Target, an RNA polymerase sigma factor from Planococcaceae, numbered along the chain shown: MDTQETVAQWYDDYGEAIFTYILMMVKDYQHAEDLTQETFVKAYRKHDTFLHQSSIKTWLFSIAQNTTKDYLRKKNPLQHYLDLSLNDRDLAPLPHQLMEMNEREVVLIHTLQKLKPSYRQVIVLRKLKEFSTKETAEVLGWSDSKVKSTLQRGLQELKYKLIEGGFRYEAII

Starting design, a nanobody (VHH), numbered sequentially rather than by an antibody scheme: QVQLVESGGALVQPGGSLRLSCAASGFSVGRYEMRWYRQAPGKEREWVAGMLPRSGSTSYEDSVKGRFTISRDDARNTVYLQMNSLKPEDTAVYYCNVLIFLSYWGQGTQVTVSS

A model of the two together, with the target as the first chain:
């Protein structure tokens, strides 16, 4: 299978998971689609470097993380205001298109999107995407200890924000 | 609504075999990554096996490679874990898992390997 066919199969297998991760980070459907496509363009260009050290899934997510991080660093004040406006609206990703989501699931997603980026990233990878500590460290460029400590603090903040919003946090993660 | 219902857990002798089933509803098992996890008493839940949505490619945790096989039946919307050459270390509650936007879990089924 040539490189183009291989990356197309990776898109089929991982594209949706990468898209939903990026959407949790950027809170904008069109930008998440663009960043997902950019991720796989980069995967195509970097195909031969993959053969060295990690699973395909972890490697693709690390490209997605770096691509999204670069986008967010360049984000201007106007885009920030647009994100706040979208936060006043239901940003629940594609509930009518991808899956049935109940009220608890929508609340969880909105609350995660209110967390600072480091908490959101580690919680989504560790608890929603079920990456190991080591895999999460690779994706984020963190140490294993930073993953563990940031996850612990992030989960406490998530719990606080869920209680503040009047919702029970039990069995969410 | 997404639901996963595991079944097939039992008490088996070392060296025995067991097949777990995970009946899914609310989504198609061929569309999303399906996974098996297990949790032994006093231990963290650990990933055991996974199956990719489109390709159907399988992957396994090192200690179960060659002994466990994940498979699916798209027509019955069911995922299986065939467990052969069972060891006492395989004793755990086994969970089926799907990753859509969120992770969804079944209630688990107990596997006990003891003489």
């Amino acid at each position: 299978m040539d490189t183009q066919e291989t990356v197309a199969q990776w898109y089929d297998d991982y594209g949706e998971a990468i898209f939903t991760y990026i959407l949790m980070m950027v809170k904008d459907y069109q930008h998440a689609e663009d960043l997902t496509q950019e991720t796989f363009v980069k995967a195509y260009r970097k195909h031969d470097t993959f053969l060295h050290q990690s699973s395909i899934k972890t490697w693709l997510f690390s490209i997605a993380q770096n691509t999204t991080k670069d986008y967010l660093r360049k984000k201007n004040p106007l885009q920030h205001y647009l994100d706040l406006s979208l936060n006043d609206r239901d940003l629940a990703p594609l509930p009518h298109q991808l899956m049935e989501m109940n009220e608890r699931e929508v609340v969880l997603i909105h609350t995660l999107q209110k967390l600072k980026p480091s908490y959101r990233q580690v919680i989504v990878l560790r608890k929603l995407k079920e990456f190991s500590t080591k895999e999460t460290a690779e994706v984020l460029g963190w140490s294993d200890s930073k993953v563990k400590s940031t996850l612990q603090r992030g989960l406490q903040e998530l719990k606080y924000k869920l209680i503040e919003g009047g919702f029970r946090y039990e069995a969410i993660i | 609504q997404v639901q996963l219902v595991e079944s097939g857990g039992a008490l088996v002798q070392p060296g025995g075999s067991l097949r777990l089933s995970c009946a899914a509803s609310g989504f198609s098992v061929g569309r999303y990554e399906m996974r098996w996890y297990r949790q032994a008493p006093g231990k963290e839940r650990e990933w055991v096996a996974g199956m990719l949505p489109r390709s159907g490619s399988t992957s396994y945790e090192d200690s179960v490679k060659g002994r466990f096989t994940i498979s699916r039946d798209d027509a019955r919307n069911t995922v299986y874990l065939q467990m052969n050459s069972l060891k006492p270390e395989d004793t755990a509650v086994y969970y089926c898992n799907v990753l859509i936007f969120l992770s969804y879990w079944g209630q688990g089924t107990q596997v006990t390997v003891s003489s």

Every structure and outcome below is a structure prediction model's reading of the interface; none was measured at the bench.

## Design 1: p.Ser28Thr, p.Leu99Asn, p.Leu102Arg

Should p.Ser28Thr, p.Leu99Asn and p.Leu102Arg be made together, recognition of the target is predicted to improve greatly over the starting design. All three swaps are carried forward. In CDR3, Leu99 only packs against the target's Lys129; Asn99 keeps that packing and adds side-chain hydrogen bonds to Lys129 and to the backbone of Leu128. Leu102 rests on the target's Glu105 and Leu128, whereas Arg102 keeps Leu128 and hydrogen-bonds to the backbone of Ile172. Residue 28, in CDR1, has no steady contact either way. The likely reason is that polar side chains suit this partly polar patch, though the three swaps are not separated.

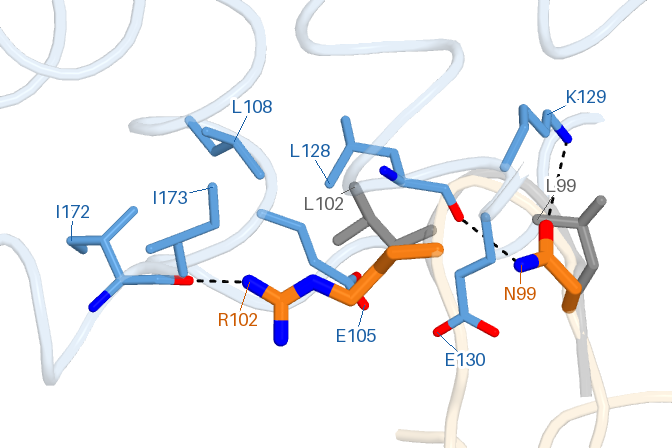
Close-up of p.Leu102Arg and p.Leu99Asn, old side chains gray, new ones orange, and the target's Glu105, Leu108, Leu128, Lys129, Glu130, Ile172 and Ile173 blue. In every panel, a dashed line is a polar contact in that particular model; the text follows the consensus of the predictions, so the two can differ.

## Design 2: p.Phe101Ile

Judged against the running best, p.Phe101Ile is predicted to confer diminished binding to the target, by a plain margin. The swap is dropped. In CDR3, Phe101 packs into a greasy pocket formed by the target's Thr20, Leu23, Met24, Met101 and Ile109. Ile101 stays in the pocket but loses Leu23 and Ile109, touching Met99 and Glu105 instead. Both side chains are hydrophobic, so the contacts show a rearrangement more than a clear cause.

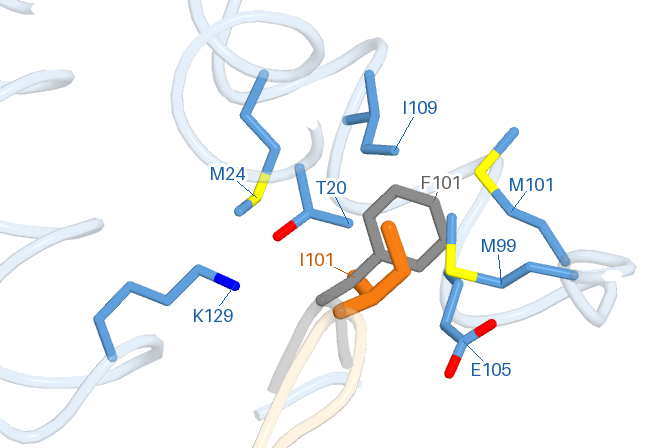
Close-up of p.Phe101Ile with the target's Thr20, Met24, Met99, Met101, Glu105, Ile109 and Lys129.

## Design 3: p.Ser57Arg

Once the p.Ser57Arg variant is adopted, the binder is predicted to bind the target more tightly, by a plain margin. The swap joins the running best. Ser57, in CDR2, makes no steady contact. Arg57 reaches the target's Gln9, with packing and a hydrogen bond, and forms a salt bridge with Asp13. The binder's Arg54 gains a salt bridge with the target's Glu16, while Arg54 and Ser55 lose backbone hydrogen bonds to Asp13. As the only change, this one can be credited: a positive charge probably suits the acidic Asp13.

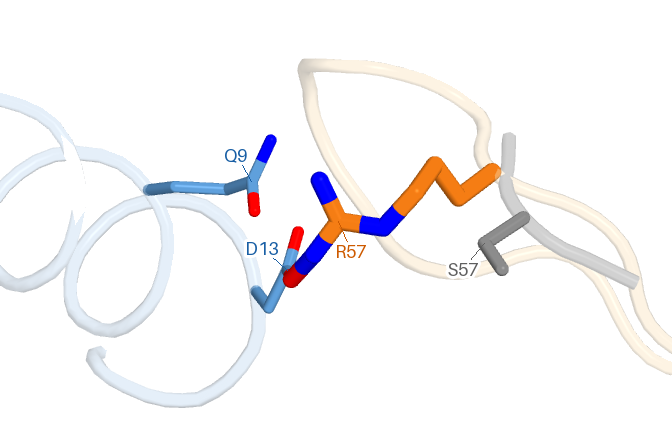
Close-up of p.Ser57Arg with the target's Gln9 and Asp13.

## Design 4: p.Arg57Tyr, p.Ile100Gln, p.Ser103Gly

Should p.Arg57Tyr, p.Ile100Gln and p.Ser103Gly be made together, recognition of the target is predicted to deteriorate sharply. None is kept. Tyr57 loses everything Arg57 holds on Gln9 and Asp13. In CDR3, Ile100 packs on the target's Met99 and makes backbone hydrogen bonds to Thr20 and Lys129; Gln100 only grazes Lys127, Leu128 and Glu130. Ser103 gives up its hydrogen bond to the target's Glu130, and Gly103 makes a backbone one to Glu105. The whole binder also shifts. Loss of charge at 57 may contribute, but the blame cannot be divided.

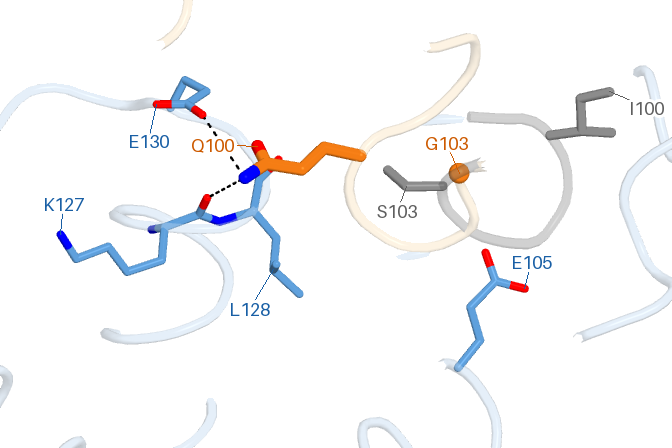
Close-up of p.Ile100Gln and p.Ser103Gly, the old binder laid onto the new pose, with the target's Glu105, Lys127, Leu128 and Glu130.

## Design 5: p.Arg35His, p.Arg102Lys

Judged against the running best, p.Arg35His with p.Arg102Lys is predicted to confer diminished binding to the target, by a plain margin. Neither is kept. Arg35, in CDR1, sits near the target's Lys57, a like charge, and His35 makes no steady contact. Arg102 has a salt bridge with the target's Glu105, a hydrogen bond to the backbone of Ile173 and packing on Leu128; Lys102 keeps only the packing. Lysine is also positive, so charge alone seems insufficient at 102, if that swap is the cause.

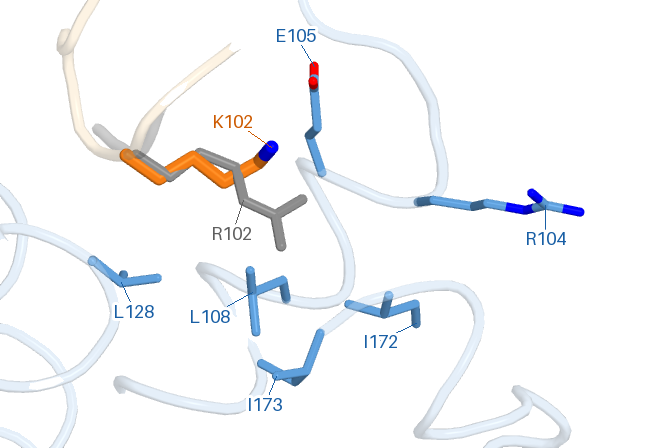
Close-up of p.Arg102Lys with the target's Arg104, Glu105, Leu108, Leu128, Ile172 and Ile173.

## Design 6: p.Gly30Arg, p.Phe101Ile

Once the p.Gly30Arg and p.Phe101Ile variant is adopted, the binder is predicted to bind the target more tightly, by a plain margin. Both swaps are carried forward. Residue 30, in CDR1, has no steady contact before or after. Ile101 gives up several of Phe101's neighbors but keeps the target's Met24, Met99 and Ile109, and adds Glu105. Nearby, the binder's Arg31 now packs on Leu98. The same isoleucine lowers the prediction in Design 2, where Arg57 and Arg30 are absent, so its value appears to depend on its surroundings. The contacts do not say why.

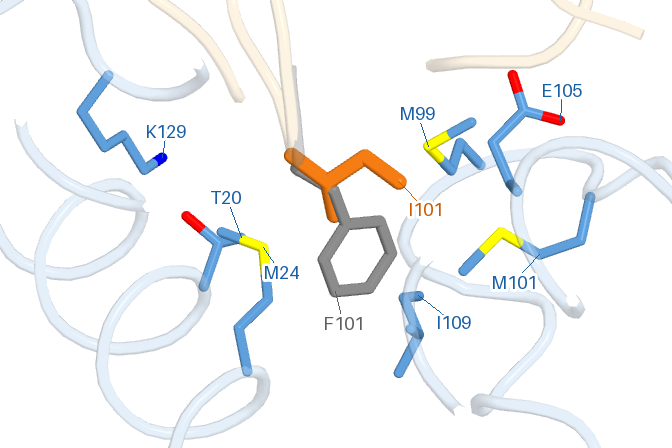
Close-up of p.Phe101Ile with the target's Thr20, Met24, Met99, Met101, Glu105, Ile109 and Lys129.

## Design 7: p.Arg102Leu, p.Tyr104Lys

Should p.Arg102Leu and p.Tyr104Lys be made together, recognition of the target is predicted to deteriorate sharply. Neither is kept. Leu102 packs on the target's Glu105, Leu108 and Leu128 but loses Arg102's hydrogen bond to the backbone of Ile172. Tyr104, at the end of CDR3, packs on Met99 and Glu105 and hydrogen-bonds to Glu105; Lys104 swaps this for a salt bridge with Glu105. Farther off, the binder's Gln1, Val2 and Gly26 lose their contacts with Met99 and Glu100. The new salt bridge evidently does not compensate, perhaps because the aromatic packing goes with the tyrosine.

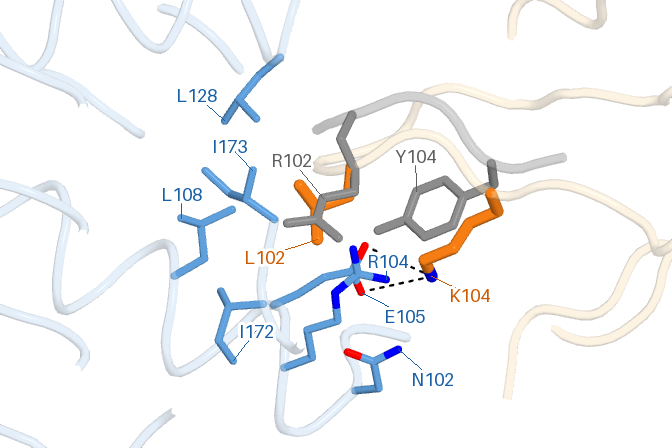
Close-up of p.Arg102Leu and p.Tyr104Lys with the target's Asn102, Arg104, Glu105, Leu108, Leu128, Ile172 and Ile173.

## Design 8: p.Asn99His, p.Ile101Thr

Judged against the running best, p.Asn99His with p.Ile101Thr is predicted to confer greatly diminished binding to the target. Both are dropped. Asn99 holds Lys129 and the backbone of Leu128 through hydrogen bonds, and Ile101 fills the pocket around Met24, Met99, Glu105 and Ile109. With His99 and Thr101 the model settles on no trustworthy placement, so there are no new contacts to read. Threonine is more polar than isoleucine, which may suit that greasy pocket poorly.

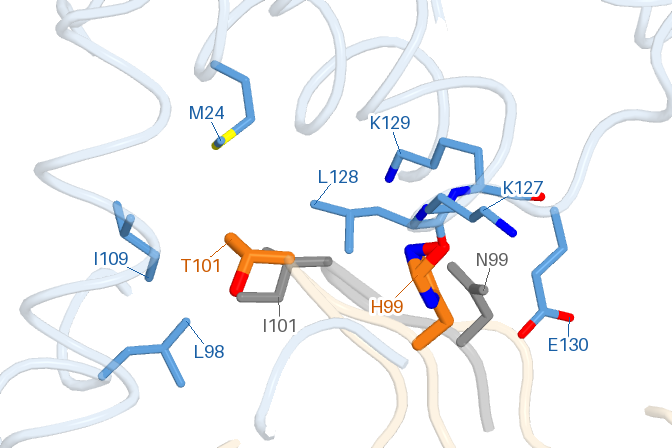
Close-up of p.Ile101Thr and p.Asn99His with the target's Met24, Leu98, Ile109, Lys127, Leu128, Lys129 and Glu130.

## Design 9: p.Tyr32Trp, p.Arg57Tyr, p.Asn99Tyr

Once the p.Tyr32Trp, p.Arg57Tyr and p.Asn99Tyr variant is adopted, the binder is predicted to bind the target much more loosely. None is kept. Tyr32, in CDR1, packs on the target's Glu16 and hydrogen-bonds to the backbone of Leu98. Arg57 pairs with Asp13, and Asn99 bonds to Leu128 and Lys129. No dependable pose replaces these. Three bulky aromatics arrive together, so crowding is possible, but the cause stays open.

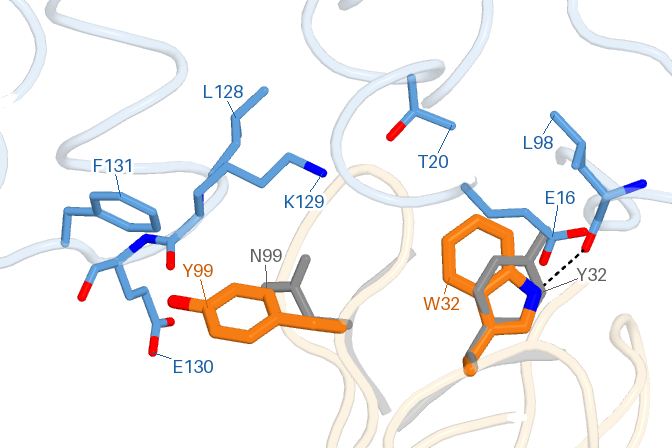
Close-up of p.Tyr32Trp and p.Asn99Tyr with the target's Glu16, Thr20, Leu98, Leu128, Lys129, Glu130 and Phe131.

## Design 10: p.Arg35Val, p.Arg57Ile, p.Ser103Tyr

Should p.Arg35Val, p.Arg57Ile and p.Ser103Tyr be made together, recognition of the target is predicted to deteriorate sharply. The running best stands. Val35 removes the like charge near the target's Lys57 but makes no steady contact. Ile57 trades the salt bridge with Asp13 for a faint touch on Gln9. Tyr103 packs on Glu130, where Ser103 had a hydrogen bond. An uncharged side chain at 57 cannot pair with Asp13, a plausible part of the loss.

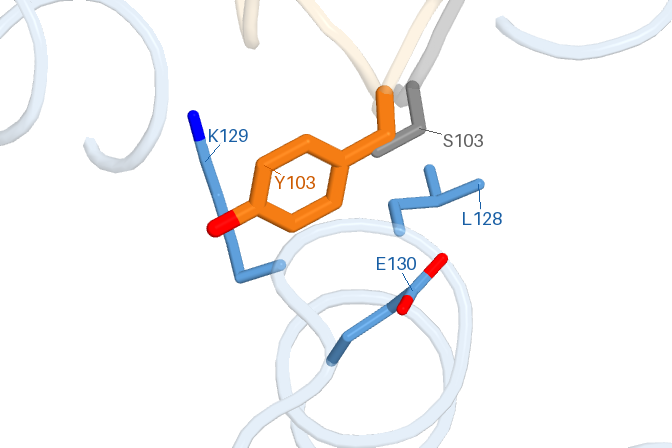
Close-up of p.Ser103Tyr with the target's Leu128, Lys129 and Glu130.

## Design 11: p.Tyr32Leu, p.Arg102Asn

Judged against the running best, p.Tyr32Leu with p.Arg102Asn is predicted to confer greatly diminished binding to the target. Neither is kept. Leu32 loses both the packing on Glu16 and the hydrogen bond to the backbone of Leu98. Asn102 merely brushes the residues around Leu128 and Ile172 that Arg102 engages. The binder's Gln1, Val2 and Gly26 again release Met99 and Glu100. Asparagine is shorter than arginine and uncharged, which may explain its weak grip.

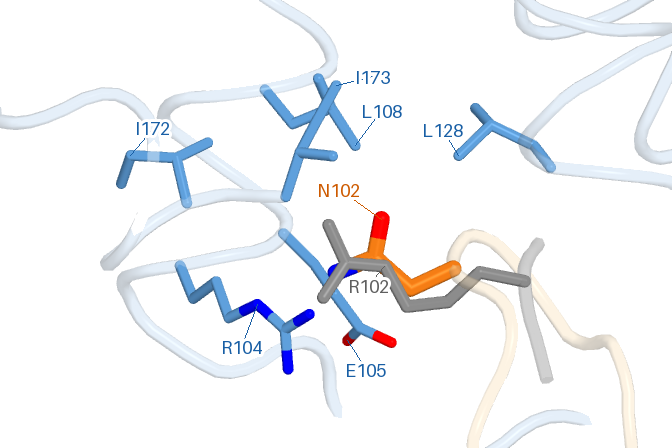
Close-up of p.Arg102Asn with the target's Arg104, Glu105, Leu108, Leu128, Ile172 and Ile173.

## Design 12: p.Tyr32Arg, p.Glu33Phe, p.Pro53Arg

Once the p.Tyr32Arg, p.Glu33Phe and p.Pro53Arg variant is adopted, the binder is predicted to bind the target much more loosely. All three are dropped. Tyr32 holds Glu16 and Leu98, Glu33 lies only lightly against the target's Lys57, and Pro53, in CDR2, packs on Asp13. The new side chains have no reliable placement. Added positive charge near acidic residues evidently does not suffice here, and the contacts cannot say which swap matters most.

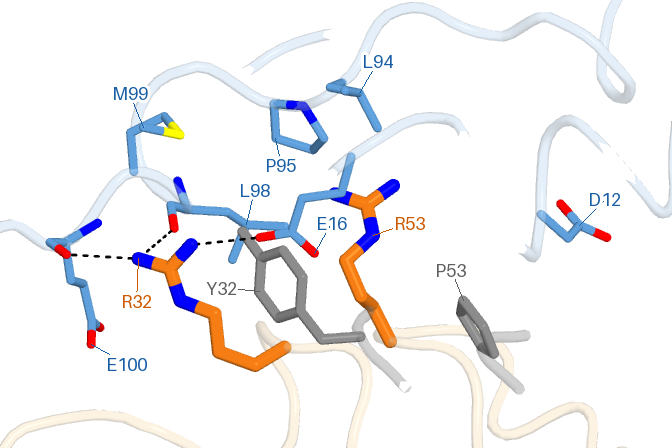
Close-up of p.Tyr32Arg and p.Pro53Arg with the target's Asp12, Glu16, Leu94, Pro95, Leu98, Met99 and Glu100.

## Design 13: p.Arg54Tyr, p.Asn99Tyr

Should p.Arg54Tyr and p.Asn99Tyr be made together, recognition of the target is predicted to deteriorate sharply. Neither is kept. Arg54, in CDR2, packs on the target's Asp12 and forms a salt bridge with it; tyrosine has no positive charge to do the same. Asn99 again stands to lose its bonds to Leu128 and Lys129. The model offers no pose worth trusting, so the two effects cannot be told apart.

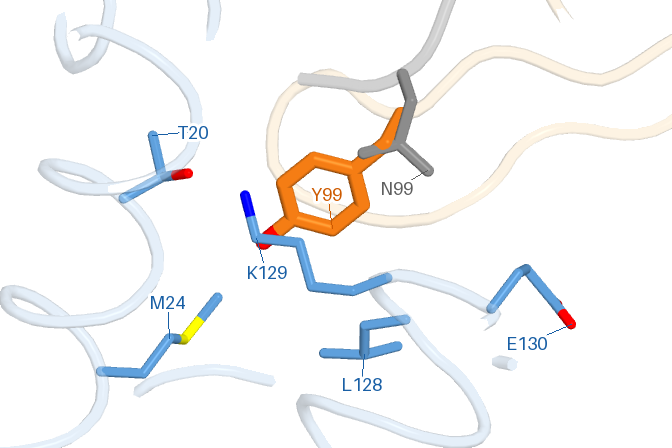
Close-up of p.Asn99Tyr with the target's Thr20, Met24, Leu128, Lys129 and Glu130.

## Design 14: p.Gly26Pro, p.Arg57Ser

Judged against the running best, p.Gly26Pro with p.Arg57Ser is predicted to confer diminished binding to the target, by a plain margin. Neither is kept. Gly26, at the start of CDR1, shares a backbone-to-backbone hydrogen bond with the target's Glu100; Pro26 packs on Glu100 instead. The neighboring contacts of Gln1, Val2 and Phe27 with Met99 and Glu100 also go. Ser57 loses the salt bridge with Asp13, a likely cost given that the reverse swap helps in Design 3.

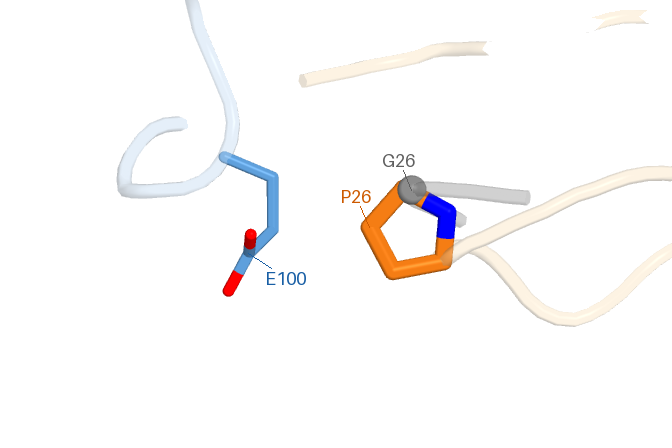
Close-up of p.Gly26Pro with the target's Glu100.

## Design 15: p.Ile100Ser

Once the p.Ile100Ser variant is adopted, the binder is predicted to bind the target much more loosely. The swap is dropped. Ser100 keeps the backbone hydrogen bonds to Thr20 and Lys129 and still touches Met99. The visible losses lie elsewhere: the binder's Arg31 releases the backbone of Gln97 and its packing on Glu16, and Ile101 leaves Met99. Serine is smaller and more polar than isoleucine, so weaker hydrophobic contact is a fair inference, though the listed contacts do not account for so large a drop.

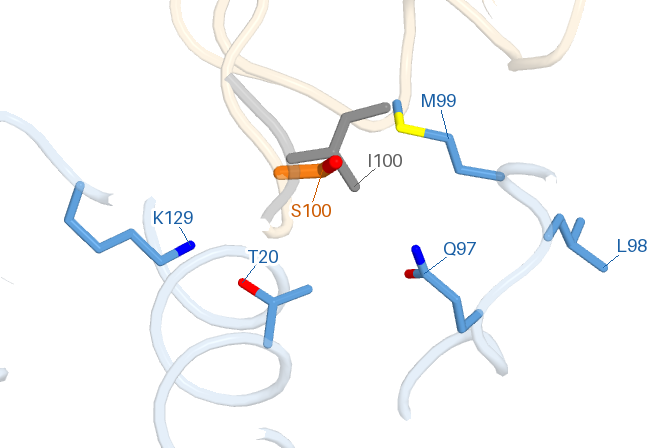
Close-up of p.Ile100Ser with the target's Thr20, Gln97, Leu98, Met99 and Lys129.

## The final design

The overall best is Design 6, predicted to bind much better than the starting design. It carries p.Ser28Thr, p.Gly30Arg, p.Ser57Arg, p.Leu99Asn, p.Phe101Ile and p.Leu102Arg.

Final design: QVQLVESGGALVQPGGSLRLSCAASGFTVRRYEMRWYRQAPGKEREWVAGMLPRSGRTSYEDSVKGRFTISRDDARNTVYLQMNSLKPEDTAVYYCNVNIIRSYWGQGTQVTVSS

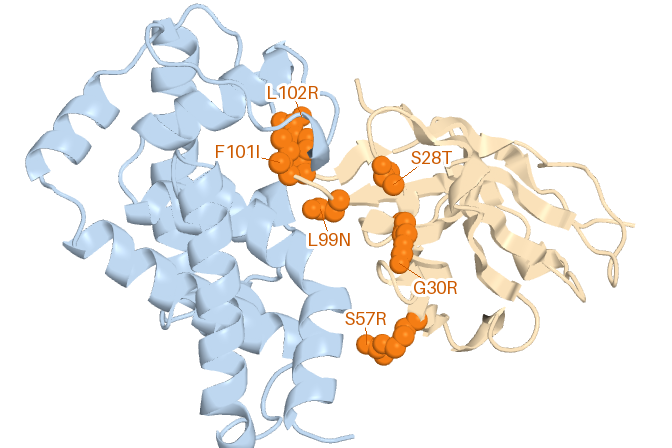
The whole final complex, target pale blue and binder pale orange, with the side chains that differ from the start as orange spheres.

## What this target wants from a binder

The predictions favor positive charge in CDR2, facing the target's acidic Asp12 and Asp13. Arginine at 57 has the clearest support, since it helps alone; tyrosine, isoleucine and serine there all appear in weaker designs, though always with other swaps. Arg54 looks worth keeping on similar grounds, with one combined test behind it.

In CDR3, position 100 favors a hydrophobic side chain: serine alone costs a great deal, and glutamine fails in company. Position 101 also seems to want a hydrophobic residue, but the choice between phenylalanine and isoleucine depends on context. Asparagine at 99 and arginine at 102 arrive together in a much stronger design. Later replacements, histidine or tyrosine at 99 and lysine, leucine or asparagine at 102, all sit in weaker ones, never tested alone. Ser103 and Tyr104, which hydrogen-bond to Glu130 and Glu105, are likewise best left in place.

In CDR1, Tyr32 appears valuable, as tryptophan, leucine and arginine all accompany large losses. Changing Arg35 has not helped in combination, despite its like-charged neighbor Lys57. The predictions advise against trading these polar and charged contacts for bulk or grease, and against putting polar side chains at 100.